# Fitting a nanobody to a patch of leucines and carboxylates

How does a protein cover an oily surface without stranding the charges around it? Burying leucine and phenylalanine is favorable, but pulling water off a carboxylate is costly unless a new partner takes its place. This site, on a DUF2829 domain-containing protein from Negativicutes, mixes both kinds of surface, and our binder is a 114-residue nanobody.

The target: MELKEGLLGFDTAIQLLKDDCKVTREKWVEQGKFIVYQKGYPKGIPCNKNTAEAWGLNEGDLFICNPYLQVRNEDGSHSMYSPSSDDVLAEDWCLYLTDDELAFNGLI

The starting nanobody: QVQLVETGGGLVQPGGSLRLSCTASGFTITKGVNTWYRQAPGKQRELVAVIITGLGLENYTDSVRGRFTISRDNTKNMVYLQMNSLKPEDTAVYYCNVNGHPSWGQGTQVTVSS

Co-folded model of the target and the binder:
Amino acid sequence: MELKEGLLGFDTAIQLLKDDCKVTREKWVEQGKFIVYQKGYPKGIPCNKNTAEAWGLNEGDLFICNPYLQVRNEDGSHSMYSPSSDDVLAEDWCLYLTDDELAFNGLI
Amino acid sequence: QVQLVETGGGLVQPGGSLRLSCTASGFTITKGVNTWYRQAPGKQRELVAVIITGLGLENYTDSVRGRFTISRDNTKNMVYLQMNSLKPEDTAVYYCNVNGHPSWGQGTQVTVSS
Repeated sequence: MELKEGLLGFDTAIQLLKDDCKVTREKWVEQGKFIVYQKGYPKGIPCNKNTAEAWGLNEGDLFICNPYLQVRNEDGSHSMYSPSSDDVLAEDWCLYLTDDELAFNGLI
Repeated sequence: QVQLVETGGGLVQPGGSLRLSCTASGFTITKGVNTWYRQAPGKQRELVAVIITGLGLENYTDSVRGRFTISRDNTKNMVYLQMNSLKPEDTAVYYCNVNGHPSWGQGTQVTVSS
């Protein structure tokens, strides 16, 4: 599959996210920016110090975490991803692949 | 804590077949981008096969195209590499990966020798 033939709408990007793929936009690739589906922790996860302080819990107390989308920002940080209208209407969505995977599939 | 486990390697004659398996505990590996790599002595690890079911994409390095087949079994949480018509040049340690995960298993040795 060539890169231009792999450019997708947001509806397909959402389906790929639910299939545990990393997705990006063509214009984000050189920034290293991509989205992942965080499936959450329906049975709970031990809270860390920051979460415990914010919620009035003890470190290690379980808290349930619902699913959400995360973005890896250009500076390497992660935050919650909320799509803009431009993102929702974009047609340059594609898979975020490693350099090896890109080269192997002829995409760089 | 992800740990990938590769099995199915062994010693085989040229022209023979092997099926490699990849599994993990506590982690779904049959979604996303699944890959097989191999590493021969003194060489860099090289990508051999890729599958992305959501895009209907399979790809292979030229030296194995038509001989190797990557596949998945979602119910067993397994990824496979079927290797047919094996050649001495296929001798390597084979590794699986999912979504470019930085952790690698120990791999499984494939040796093709007469």

All structures and binding outcomes here come from computer prediction, not measurement. Numbering runs sequentially along each chain rather than by an antibody scheme. Every mutation is in the binder, and each mutant is compared with the parent, the best design so far, which it replaces only if it does better.

## The CDR loops and the nonpolar patch

Leu55 in CDR2 rests against the target's Met1, Leu16 and Leu95, while Asn99 in CDR3 hydrogen-bonds to the backbone of target Asp20. Would L55I with N99Q make the binder better? Probably not; the prediction is worse, and no reliable binding arrangement emerges. Isoleucine branches closer to the backbone and glutamine reaches farther, so either could spoil the fit.

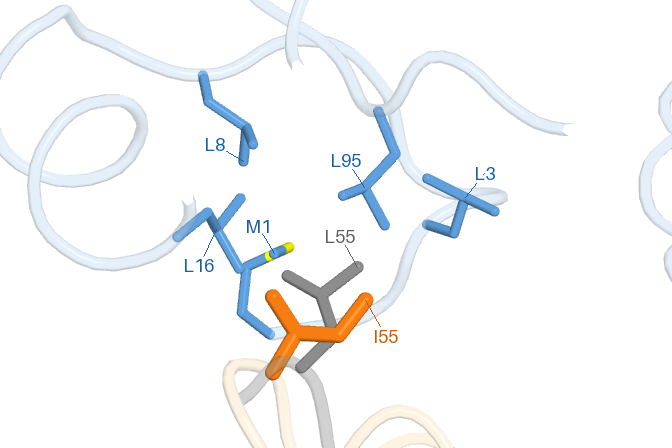
L55I near target Met1, Leu16 and Leu95, with the old side chain gray, the new one orange and target residues blue. Each close-up shows one of several predicted models, with close polar atoms joined by dashes; the discussion ignores those that don't recur across predictions.

Val33 in CDR1 only grazes the target's Leu97 and Glu101. May I ask whether V33N loosens the binder's hold? Yes, the predicted hold is greatly reduced, and the mutant finds no convincing place on the target. An amide here may lose its water without gaining good partners.

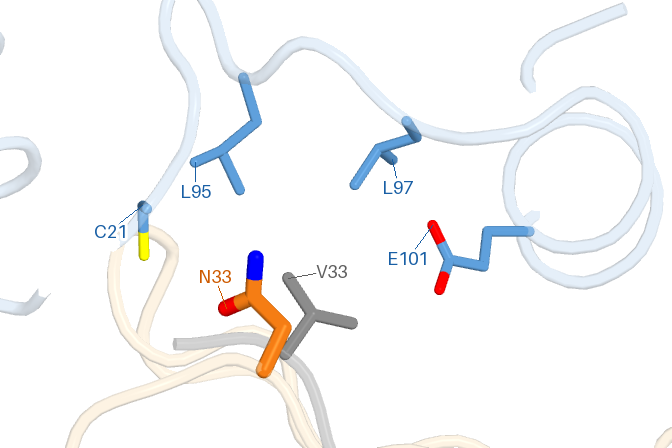
V33N laid onto the parent's pose, near target Cys21, Leu95, Leu97 and Glu101.

Ile52 in CDR2 leans on the target's Leu95. What happens if we go with I52L? Predicted binding gets much weaker, with no dependable pose. The two side chains are isomers, so shape seems to matter here beyond greasiness.

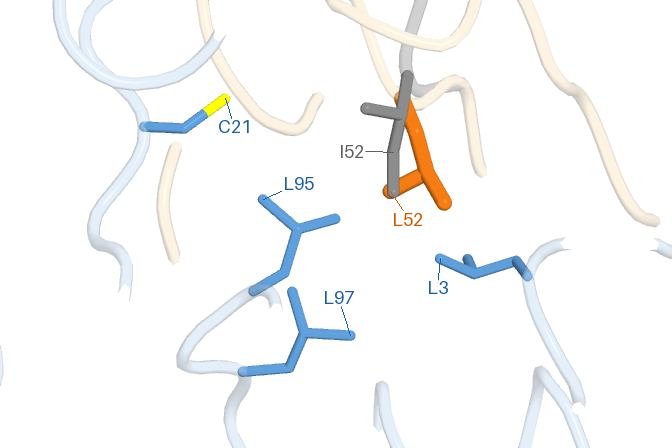
I52L beside target Leu3, Cys21, Leu95 and Leu97.

Gly54 in CDR2 brushes the target's Leu16 and Asp19. Can you tell me whether G54V affects binding? It doesn't appear to in the prediction, so the parent stays. Valine settles against target Gln15, Leu16 and Asp19, and binder Gly32 gains a backbone hydrogen bond to Asp19. Why these additions bring no benefit is unclear.

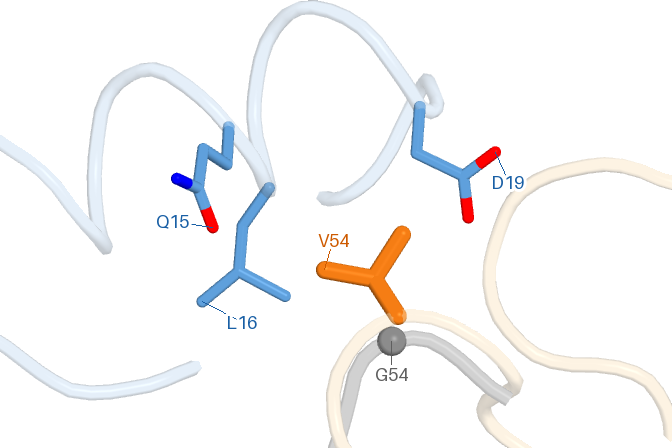
G54V beside target Gln15, Leu16 and Asp19.

Return to Leu55, lying against target Met1, Leu16 and Leu95. Does L55P weaken or strengthen the association? It is predicted to weaken it sharply, leaving no trustworthy pose. Proline lacks leucine's reach and constrains the backbone, so it probably cannot cover the same patch.

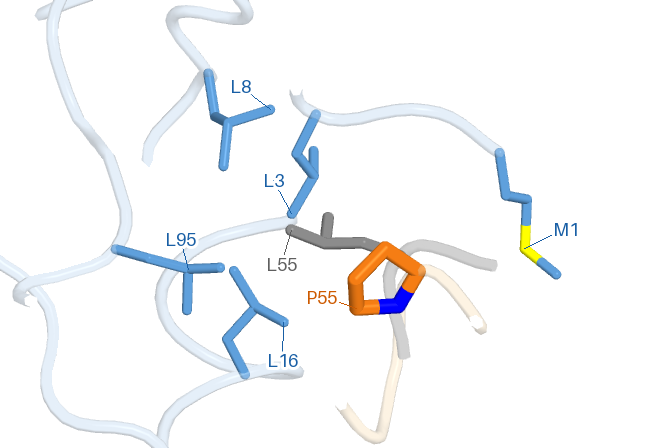
L55P near target Met1, Leu8, Leu16 and Leu95.

Asn59 in CDR2 lies against the target's Phe104 and hydrogen-bonds to both its backbone and Asn105. Would N59F make the binder better? Probably not; it looks far worse, and the complex cannot be modelled with confidence. A phenyl ring might seem good company for Phe104, but it cannot replace the amide's hydrogen bonds.

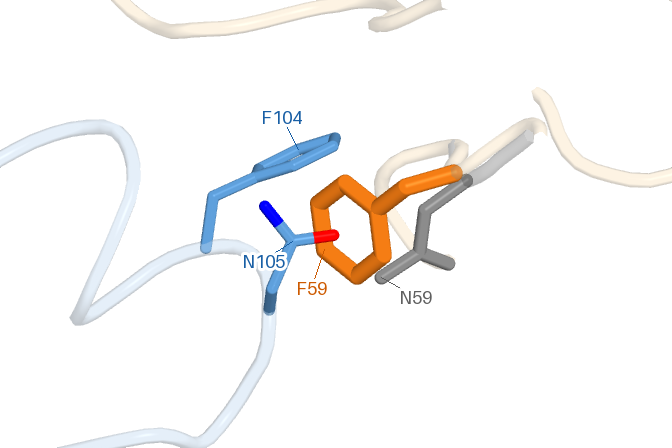
N59F laid onto the parent's pose, beside target Phe104 and Asn105.

Ile52 and Leu55 share the target's Leu95, with Leu55 also reaching Met1 and Leu16. Does I52S with L55F reduce the hold? Yes, the predicted hold is reduced. The binder shifts: Ser52 only skims target Leu16, Asp19 and Cys21, while Phe55 meets Thr12, Gln15 and Leu16 and makes a backbone hydrogen bond to Asp19. In the framework, Tyr37 and Leu47 lose target Asp100. Abandoning Leu95 may be the cost, though neither mutation can be blamed alone.

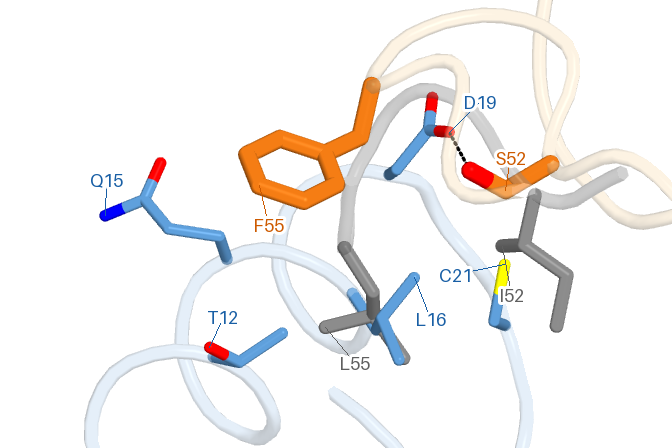
I52S and L55F, with the parent laid onto the new pose, near target Thr12, Gln15, Leu16, Asp19 and Cys21.

## CDR2 between the target's helices

Val50 in CDR2 presses on the target's helical Phe104. What happens if we go with V50A? Predicted binding improves, and this mutant becomes the parent. Alanine still touches Phe104, while binder Val33 now meets target Leu97, Ile52 reaches Asn105, and Tyr37 switches its hydrogen bond from Asp100 to Glu101. Asn59 loses its bond to the Phe104 backbone, and Thr61 leaves that residue. The smaller side chain plausibly lets the helix seat more comfortably.

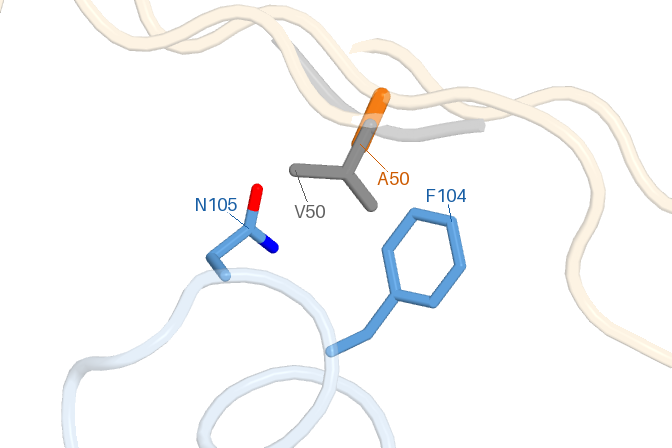
V50A beside target Phe104 and Asn105.

In this parent, Thr53 grazes the target's Asp19, and the Gly54 backbone hydrogen-bonds to it. Can you tell me whether T53S with G54V affects binding? It seems to: predicted binding improves, and both mutations are carried forward. Ser53 has no lasting target contact, while Val54 nestles against Gln15, Leu16 and Asp19. G54V alone was neutral before V50A, so the gain could reflect the serine, the new background or their combination.

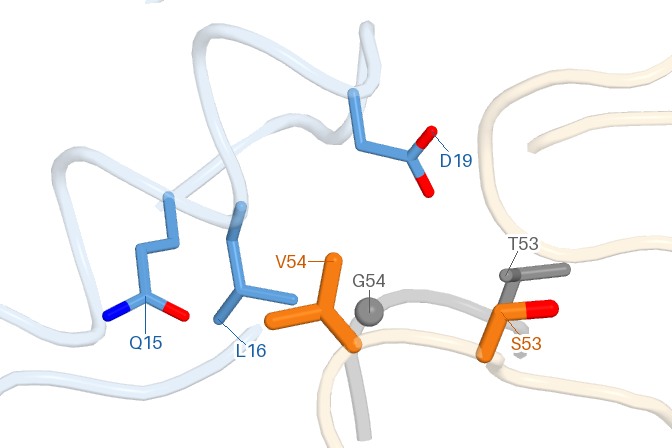
T53S and G54V near target Gln15, Leu16 and Asp19.

## The charged rim and the neighboring loops

Ile29 in CDR1 makes no sustained contact with the target. Does I29R weaken or strengthen the association? The prediction says it strengthens it, so Arg29 joins the parent. Arginine lies against target Lys39, a like charge, which hardly explains the gain. Elsewhere, framework Arg72 forms a salt bridge with target Asp19, while Gly32 loses a backbone bond to Asp19 and Leu55 and Leu57 leave target Leu107. The benefit may be indirect, through that salt bridge.

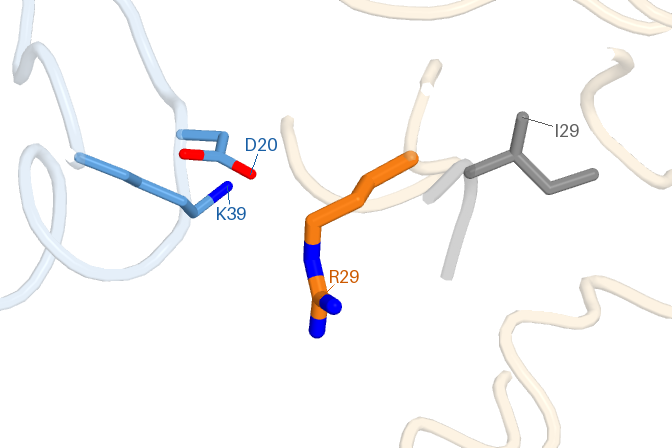
I29R near target Asp20 and Lys39.

Leu55 now sits against the target's Leu8 and Leu16, and His101 in CDR3 has no regular partner on the target. Would L55F with H101S make the binder better? Probably not; the prediction is far worse. Ser101 also stays clear, while Phe55 trades Leu16 for target Gly6, Leu95 and Leu107, keeping Leu8. The ring may fit poorly, or histidine may support its own loop; this pair cannot tell us which.

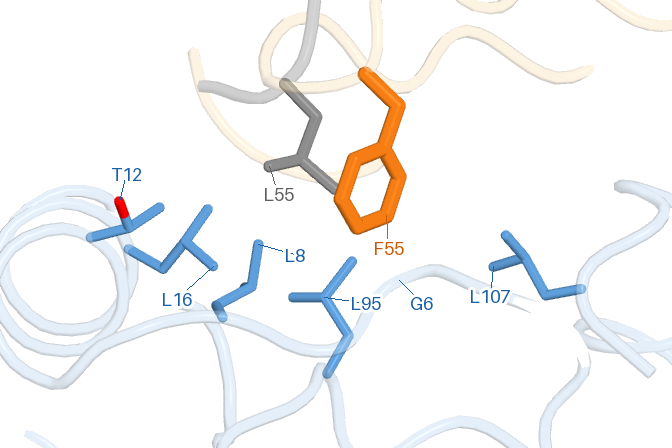
L55F among target Gly6, Leu8, Thr12, Leu16, Leu95 and Leu107.

Lys31 in CDR1 hydrogen-bonds to the backbone of target Lys18 and lies along Asp19 and Asp20, close to Lys39. Might I ask whether K31I reduces the hold? Yes, the computed hold is weaker. Isoleucine scarcely reaches Asp19, binder Arg29 leaves Lys39, and Val54 loses Asp19. A long, positive side chain apparently suits this acidic rim despite the nearby lysine.

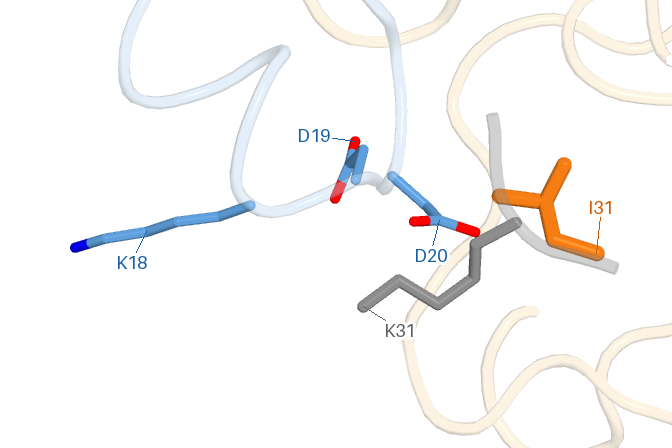
K31I beside target Lys18, Asp19 and Asp20.

Glu58 in CDR2 has no persistent contact with the target. What happens if we go with E58T? Nothing really; predicted binding is roughly unchanged, and the parent keeps glutamate. Threonine also stays out of the interface, which probably explains the indifference.

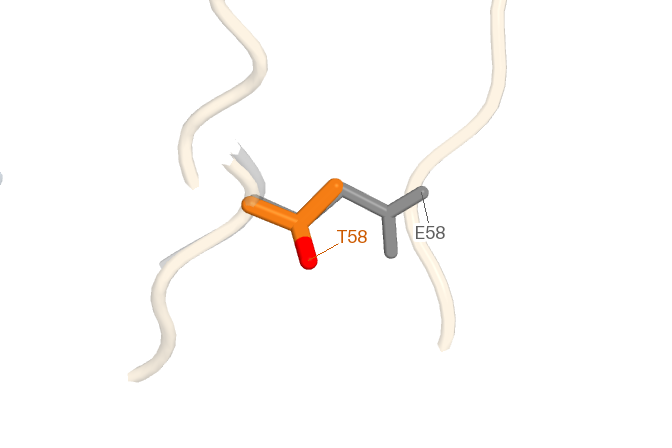
E58T, with no target residue close enough to be drawn.

Arg29 lies against the target's Lys39, and Ala50 against its Phe104. Can you tell me whether R29V with A50V affects binding? It seems to: predicted binding weakens greatly. Val29 falls out of contact, while Val50 still meets Phe104. Binder Lys31 gains a salt bridge with target Asp20 but loses Lys18 and Asp19, and Val33 loses Leu95. Both mutations remove a residue that helped earlier, so both may contribute.

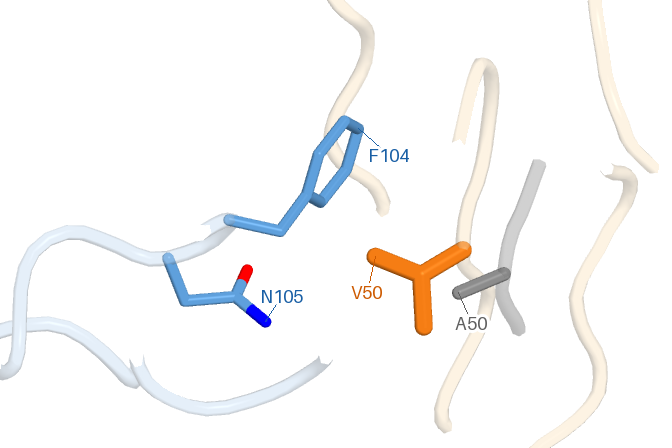
A50V beside target Phe104 and Asn105.

Gly32 in CDR1 shares a backbone-to-backbone hydrogen bond with the target's Asp19. Does G32N weaken or strengthen the association? It is predicted to weaken it. Asparagine touches target Leu16 and hydrogen-bonds to Asp19, but binder Arg29 moves from Lys39 to Lys18 and Asp19, and Lys31 loses its bond to Lys18. Making room for a side chain seems to disturb the loop's close approach.

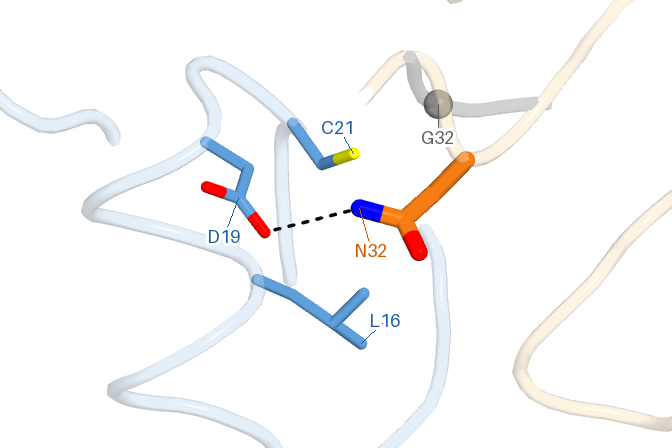
G32N, with the parent laid onto the new pose, near target Leu16, Asp19 and Cys21.

## The helical faces

Thr35 in CDR1 makes only glancing contact with the target's Glu101. Would T35K make the binder better? Probably not; the prediction is far worse, with no credible docked structure. Opposite charges attract, but lysine is probably too long for this spot.

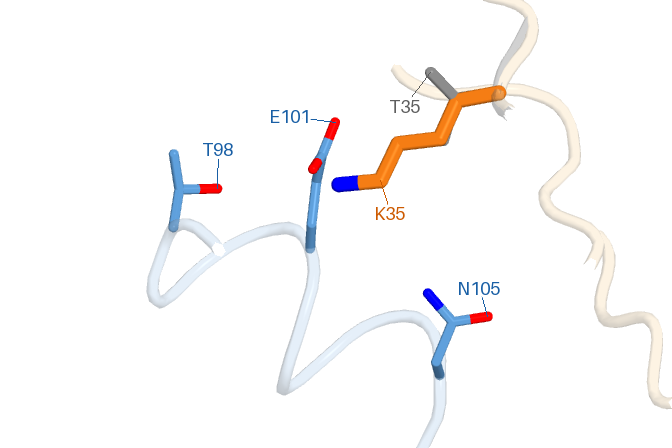
T35K laid onto the parent's pose, near target Thr98, Glu101 and Asn105.

Asn59 now touches the target's Phe104 and Asn105 and hydrogen-bonds only to Asn105. Does N59F reduce the hold in this setting? Yes, the predicted hold is greatly reduced, again without a reliable pose. The same result in different parents suggests a local need for a compact polar group.

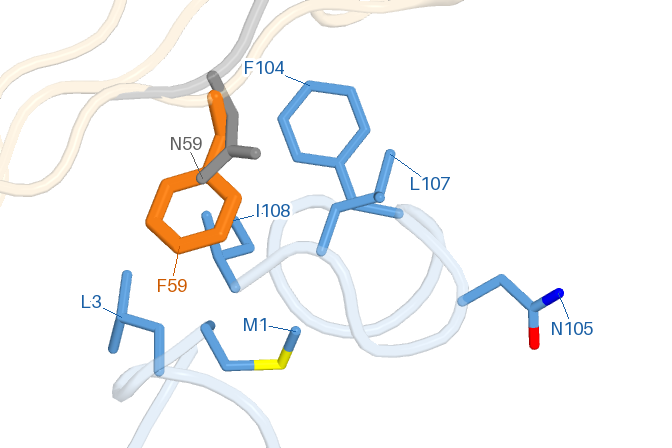
N59F near target Phe104, Asn105, Leu107 and Ile108.

Val54 sits against the target's Gln15, Leu16 and Asp19. What happens if we go with V54W? Predicted binding gets much weaker, and no convincing complex forms. A space that accepts glycine or valine probably cannot hold an indole ring.

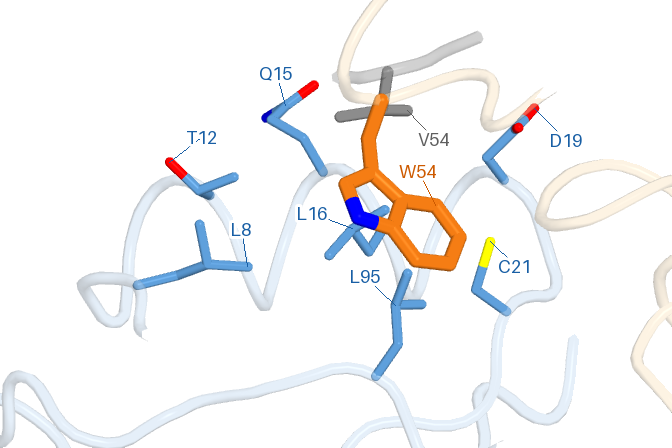
V54W laid onto the parent's pose, near target Thr12, Gln15, Leu16 and Asp19.

## What this target asks of a binder

The best design carries I29R, V50A, T53S and G54V. It is predicted to bind far better than the starting nanobody, with a confidently modelled interface.

Its sequence: QVQLVETGGGLVQPGGSLRLSCTASGFTRTKGVNTWYRQAPGKQRELVAAIISVLGLENYTDSVRGRFTISRDNTKNMVYLQMNSLKPEDTAVYYCNVNGHPSWGQGTQVTVSS

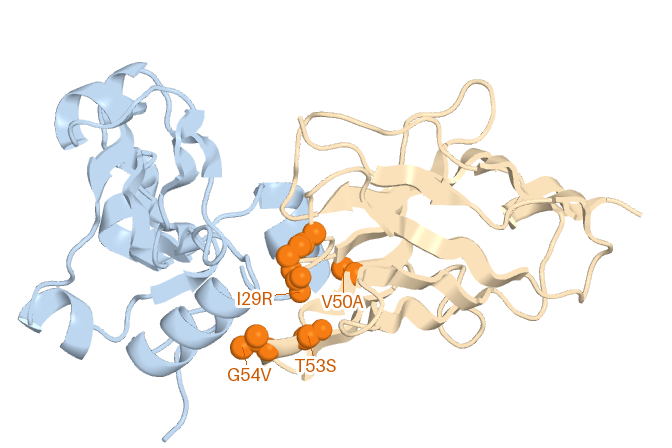
The final complex, with the target pale blue, the binder pale orange and the side chains that differ from the start as orange spheres.

On the nonpolar patch, the predictions favor aliphatic side chains of particular shapes: binder Val33 against target Leu95 and Leu97, Ile52 against Leu95, Leu55 against Leu8 and Leu16, and a modest Val54 beside Leu16. At the target's Phe104 helix, they favor a small Ala50 and a polar Asn59 bonded to Asn105. Framework Leu47 and Tyr37, never varied here, complete that face, with the tyrosine bonded to Glu101.

Around target Asp19 and Asp20, the predictions favor Lys31, a bare Gly32 and, perhaps indirectly, Arg29, with binder Arg72 supplying a salt bridge and Asn99 a hydrogen bond to the target backbone. They argue against large rings at binder positions 54 and 59, proline at 55, leucine at 52, an amide at 33 and lysine at 35. Here a matching charge or extra oily surface appears to help only when the side chain also fits.